A tyrosine exposed on a helix marked this site on a PadR family transcriptional regulator from the Terrabacteria group. Both helices of the starting design, an 89-residue minibinder, met its ring.

Target sequence: MAKLSPYETGELTDSIFFTLLVLIEPIHGYMIMQKVAEITNNSVIIGPATMYTTLGKMVGAGWIEEKEVDNSKKEYHITPKGEEILNRNLQQRQFLVDVAKRFLGGDLNG

Starting binder: DDEIEALEALFERLQELMDSVTSIFFRLARRLKRYIRRNPYDEANARRGRRALAALKDIGMEVWDEFMRLLDEVRRRIAEAEEEEEKQQ

That tyrosine was target Tyr52. Nearby, binder Trp64 lay against target His28, Gly29, Tyr30, Met33, Pro48 and Met51. All structures and outcomes here were computed, and none was verified by measurement. Each trial made substitutions in the baseline, the best binder design up to that point.

## Trial 1: Positions 68 and 71

In our computational screen, Met68 to Trp with Leu71 to Phe was predicted to weaken binding. Both positions still touched target Tyr52, and the tryptophan also reached target Leu55 and Tyr76. The extra contact brought no benefit, perhaps because two rigid rings fitted poorly around the tyrosine.

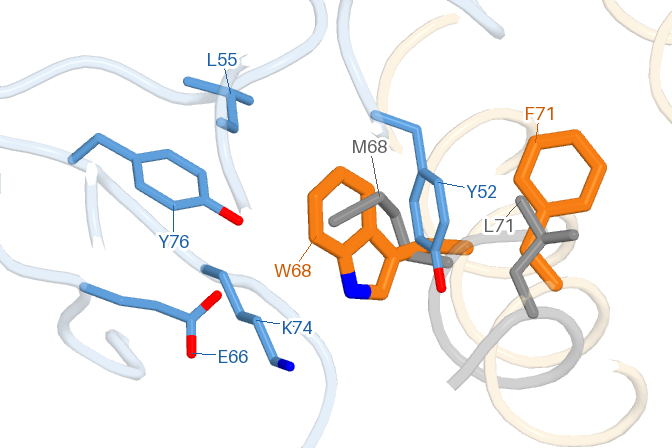
Met68 to Trp and Leu71 to Phe near target Tyr52, Leu55 and Tyr76, with old side chains gray, new ones orange and target residues blue. In every panel, a dashed line is a polar contact in that particular model; the text counts only contacts that most of the models share.

## Trial 2: Positions 57, 61, 65 and 75

The variant with Lys57 to Arg, Met61 to Gly, Asp65 to Ala and Arg75 to Asp seemed, as modelled, to bind about equally well. It gave up methionine packing and hydrogen bonds to target His28 and Tyr52. A new salt bridge from binder Asp58 to target Lys73 may have compensated.

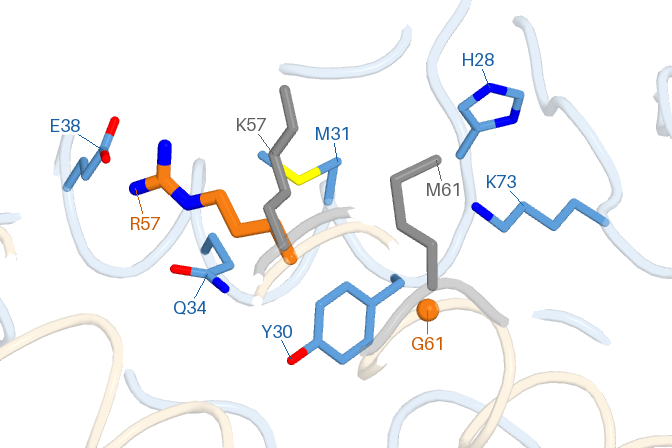
Lys57 to Arg and Met61 to Gly near target His28, Tyr30, Met31 and Lys73.

## Trial 3: Positions 25 and 64

When Phe25 to Trp and Trp64 to Tyr were modelled, the complex was destabilized. Position 25 still only grazed target Tyr30, while the smaller ring at 64 lost target Met51, suggesting poorer coverage of this hydrophobic patch.

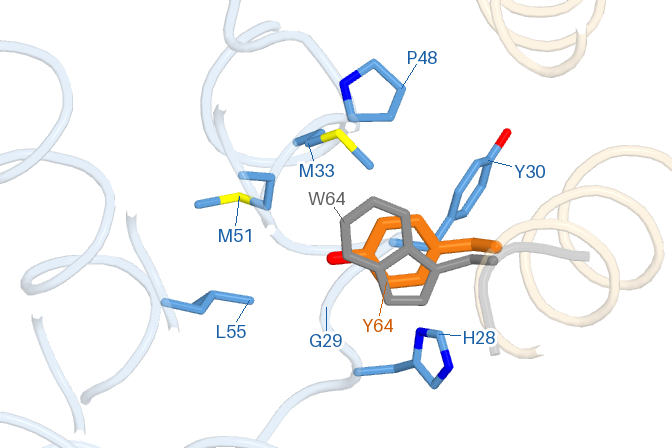
Trp64 to Tyr near target Tyr30, Met33 and Met51.

## Trial 4: Positions 19 and 57

Asp19 to Asn with Lys57 to Asn was predicted to strengthen binding, and both entered the baseline. Asn19 kept the hydrogen bond to the backbone of target Ala49 and added packing against Pro48. Asn57 stayed against target Met31 and gained a hydrogen bond to Gln34. Neutral amides may suit these partly nonpolar surroundings better than charges, though neither substitution was tested alone.

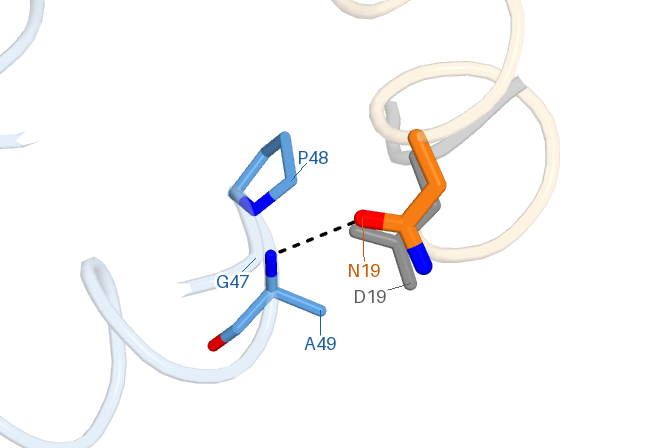
Asp19 to Asn beside target Gly47, Pro48 and Ala49.

## Trial 5: Positions 18, 25, 60 and 72

The modelled variant combining Met18 to Phe, Phe25 to Leu, Gly60 to Val and Asp72 to Tyr appeared to be a far weaker binder. Position 72 lost its hydrogen bonds to target Tyr52, a plausible cause. Val60 met target Tyr30 as position 25 left it, and binder Asn57 lost target Met31 and Gln34. Phe18 kept the methionine's partners.

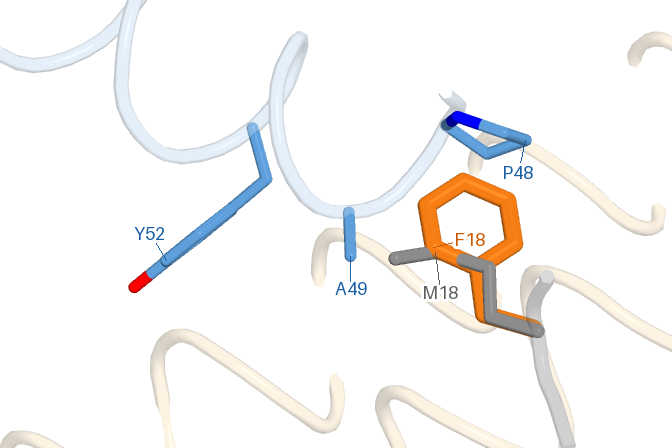
Met18 to Phe near target Pro48, Ala49 and Tyr52.

## Trial 6: Positions 18 and 29

When Met18 to Ile and Ala29 to Gly were modelled, the complex was essentially unaffected. Ile18 kept target Pro48 but lost Ala49, and position 29 gave up a glancing contact with target Gln34. Those contacts probably contributed little.

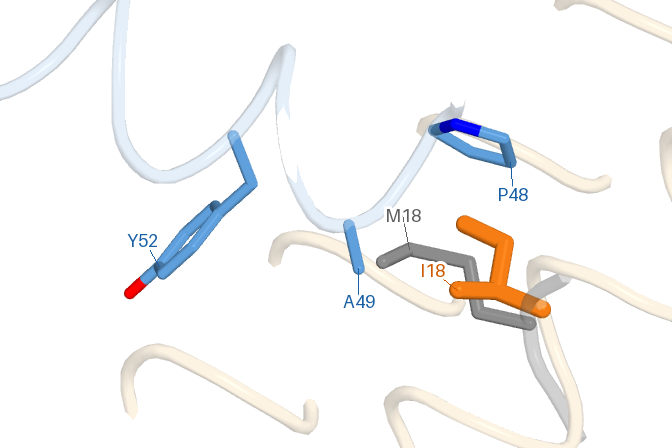
Met18 to Ile near target Pro48, Ala49 and Tyr52.

## Trial 7: Positions 57, 60, 64 and 68

Together, Asn57 to Arg, Gly60 to Asn, Trp64 to Phe and Met68 to Leu were predicted to weaken binding. Arg57 lacked the hydrogen bond to target Gln34, and Phe64 fell short of target Tyr52, which Leu68 still touched. A new hydrogen bond from Asn60 to target Tyr30 apparently could not compensate, and binder Thr22 and Phe25 lost their packing on that ring.

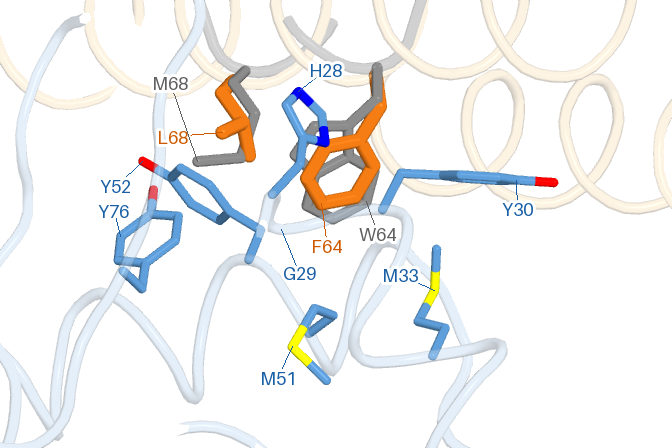
Trp64 to Phe and Met68 to Leu near target Tyr30, Met51 and Tyr52.

## Trial 8: Positions 25 and 71

The Phe25 to Ser and Leu71 to Asn variant, modelled with the target, was seemingly a weaker binder. Ser25 scarcely reached target Tyr30. Asn71 stayed beside target Tyr52, but binder Phe11 and Asp72 lost contacts with it. Small polar groups probably covered the two tyrosines less well.

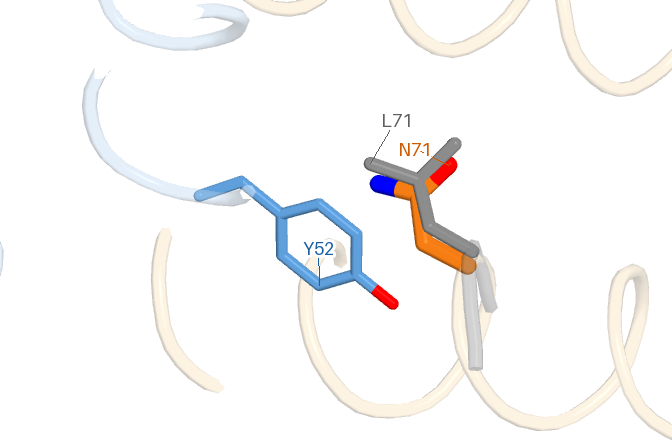
Leu71 to Asn beside target Tyr52.

## Trial 9: Positions 19 and 71

When Asn19 to His and Leu71 to Met were modelled, the complex was about as stable as before. Met71 preserved nonpolar contact with target Tyr52. His19 lost the hydrogen bond to target Ala49, hinting that this bond was dispensable.

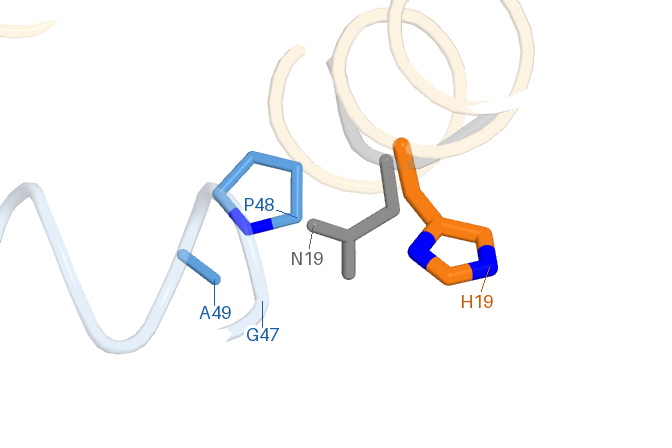
Asn19 to His beside target Gly47, Pro48 and Ala49.

## Trial 10: Positions 22 and 60

In our screen, Thr22 to Leu with Gly60 to Ala was predicted to strengthen binding, and the pair joined the baseline. Leu22 offered a larger, wholly nonpolar side chain to the same target residues, Tyr30 and Pro48. Ala60 set a methyl group against Tyr30, which glycine had hardly reached. Better burial and higher helix propensity may have outweighed the losses, which included binder Asn57's hydrogen bond to target Gln34.

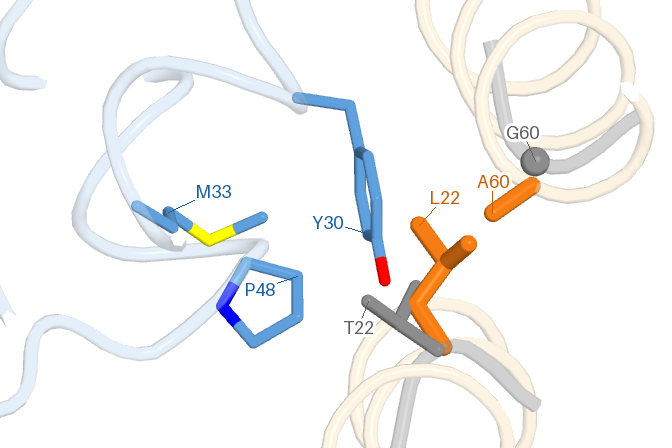
Thr22 to Leu and Gly60 to Ala near target Tyr30, Met33 and Pro48.

## Trial 11: Positions 20, 26, 33 and 68

The variant with Ser20 to Ala, Phe26 to Leu, Lys33 to Arg and Met68 to Gln was seemingly a stronger binder when modelled, and became the baseline. Leu26 kept target Met33 and traded Gln34, Ala37 and Ile45 for Tyr30 and Pro48. Gln68 remained against target Tyr52 while its amide gained a hydrogen bond to Tyr76. Either could explain the gain, though neither was isolated. Arg33 retained the hydrogen bond to target Gln34, and Ala20 stayed outside the interface.

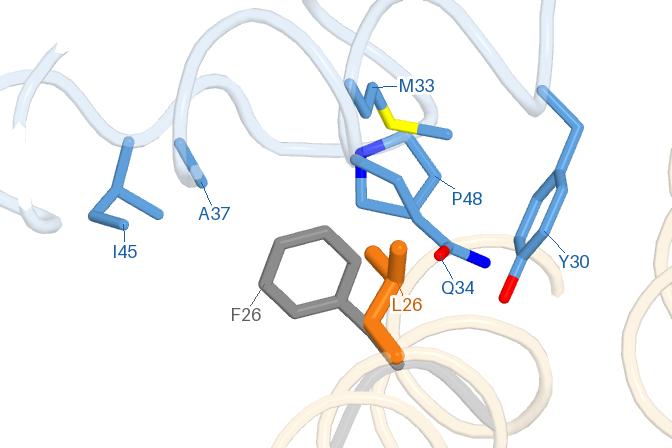
Phe26 to Leu near target Tyr30, Met33, Ile45 and Pro48.

## Trial 12: Positions 22, 25, 29 and 64

When Leu22 to Thr, Phe25 to Tyr, Ala29 to Ser and Trp64 to Tyr were modelled, the complex was destabilized. Positions 22 and 25 kept their partners, and Ser29 gained a hydrogen bond to target Gln34. Tyr64, however, lost target Pro48, Met51, Tyr52 and Leu55, making the smaller ring the likeliest cause.

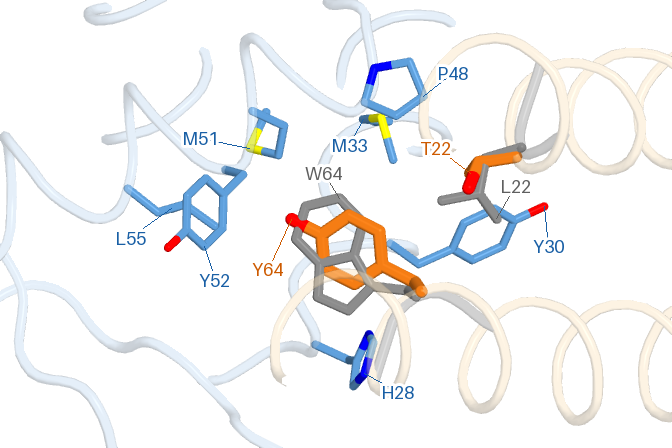
Trp64 to Tyr and Leu22 to Thr near target Tyr30, Pro48 and Met51.

## Trial 13: Positions 23 and 33

Ser23 to Gly with Arg33 to Val was predicted to leave binding roughly unchanged. Position 23 only brushed target Pro48 either way. Val33 could not hydrogen bond to target Gln34, perhaps a cheap loss because binder Asn57 also engaged that residue.

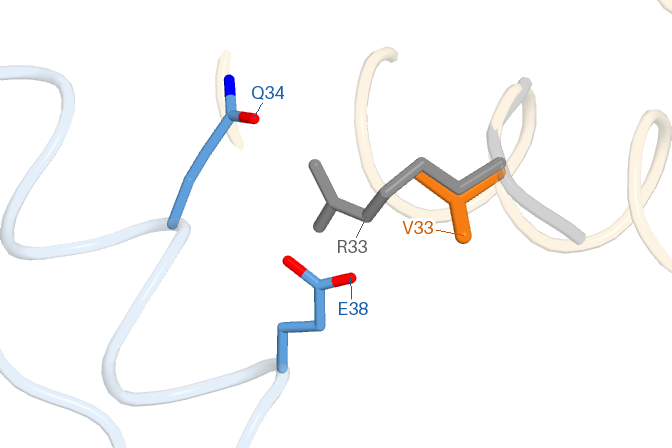
Arg33 to Val near target Gln34 and Glu38.

## Trial 14: Positions 15 and 30

The modelled Gln15 to Leu and Arg30 to Ala variant seemed little different as a binder. Leu15 extended its contact from target Ala49 to Tyr52 and Thr53, while Ala30 dropped a faint contact with target Asn42. Packing lost by binder Trp64 and Asp72 may have cancelled any gain.

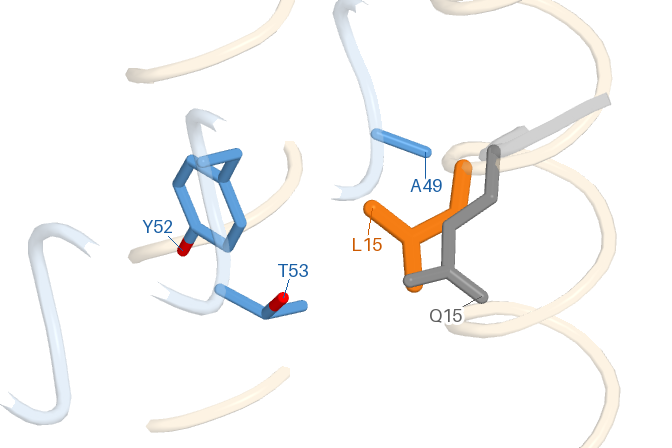
Gln15 to Leu near target Ala49, Tyr52 and Thr53.

## Trial 15: Positions 33 and 75

When Arg33 to Lys and Arg75 to His were modelled, the complex was largely unaffected. Lys33 kept the hydrogen bond to target Gln34. His75 lost target Tyr52 altogether, suggesting, as in trial 2, that this arginine was not essential.

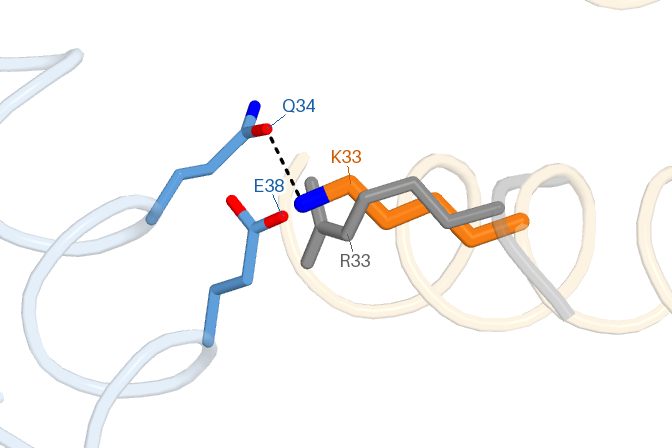
Arg33 to Lys near target Gln34 and Glu38.

## Trial 16: Positions 58, 64, 68 and 83

Asp58 to Glu, Trp64 to Tyr, Gln68 to Met and Glu83 to Ala were together predicted to weaken binding. Tyr64 again lost target Pro48, Met51, Tyr52 and Leu55, and Met68 lacked the hydrogen bond to target Tyr76. These losses apparently outweighed a new salt bridge from Glu58 to target Lys73. Position 83 made no lasting contact.

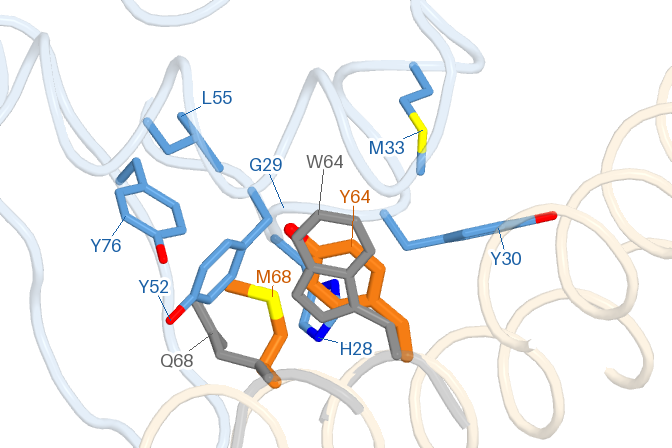
Trp64 to Tyr and Gln68 to Met near target Tyr30, Tyr52 and Tyr76.

## Trial 17: Positions 18 and 57

The Met18 to Ala and Asn57 to Gln variant, modelled with the target, seemed to bind much like the baseline. Ala18 gave up packing against target Pro48 and Tyr52. Gln57 kept target Met31 and touched Gln34 without a hydrogen bond. The contacts did not explain why these losses were tolerated.

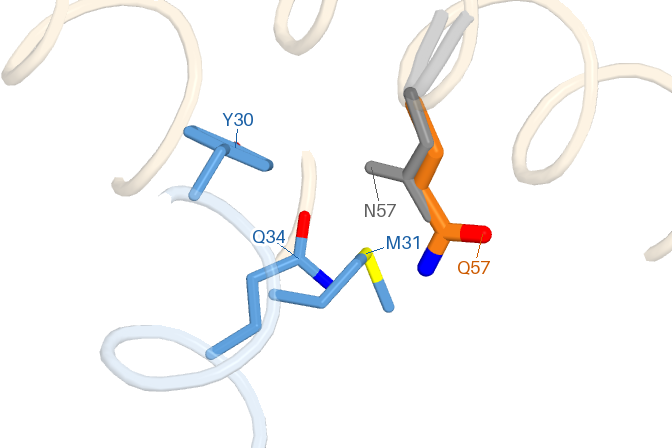
Asn57 to Gln near target Tyr30, Met31 and Gln34.

## Trial 18: Positions 15 and 22

When Gln15 to Leu and Leu22 to Val were modelled, the stability of the complex hardly changed. Leu15 again reached target Tyr52 as binder Asp72 lost its packing there. Val22 kept target Tyr30 and Pro48, so a smaller aliphatic side chain appeared sufficient.

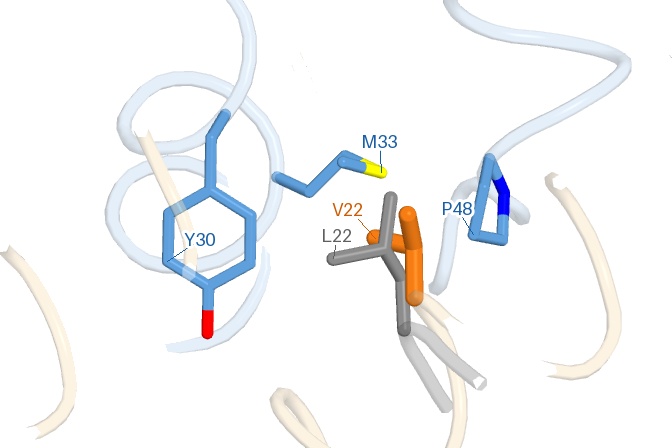
Leu22 to Val near target Tyr30, Met33 and Pro48.

## The final design and what the target wants

The best design was the baseline from trial 11, predicted to bind far better than the start. It carried Asp19 to Asn, Ser20 to Ala, Thr22 to Leu, Phe26 to Leu, Lys33 to Arg, Lys57 to Asn, Gly60 to Ala and Met68 to Gln.

Final binder: DDEIEALEALFERLQELMNAVLSIFLRLARRLRRYIRRNPYDEANARRGRRALAALNDIAMEVWDEFQRLLDEVRRRIAEAEEEEEKQQ

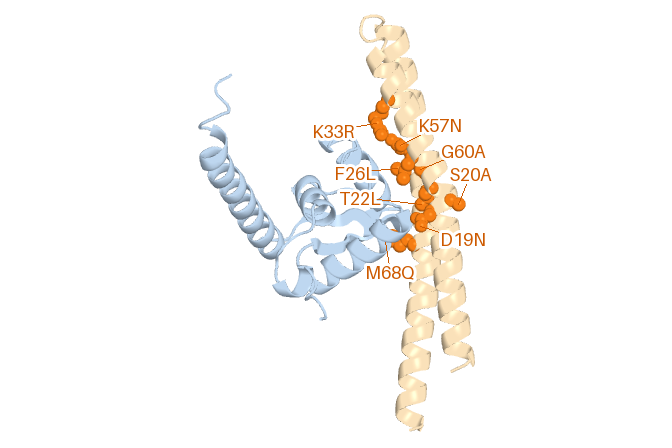
The final complex, with the target pale blue, the binder pale orange and side chains that differ from the start as orange spheres.

Because substitutions always came in groups, the preference at each position remained an inference. The predictions favored a hydrophobic core built on binder Trp64, spanning target His28 and Tyr30 across to Met51 and Leu55. Around target Tyr30 and Pro48, they favored Leu or Val at binder position 22, Phe at 25, Leu at 26 and Ala at 60. Around target Tyr52, they favored binder Asp72 for hydrogen bonding, Leu or Met at 71, and Gln68 reaching to target Tyr76. Neutral polar side chains suited binder positions 19 and 57, while 15, 18, 33 and 75 tolerated change.

The predictions went against every design with a smaller ring at binder position 64 or a replacement for Phe25. They also argued for avoiding Val or Asn at 60, paired aromatics at 68 and 71, Asn at 71 and Tyr at 72.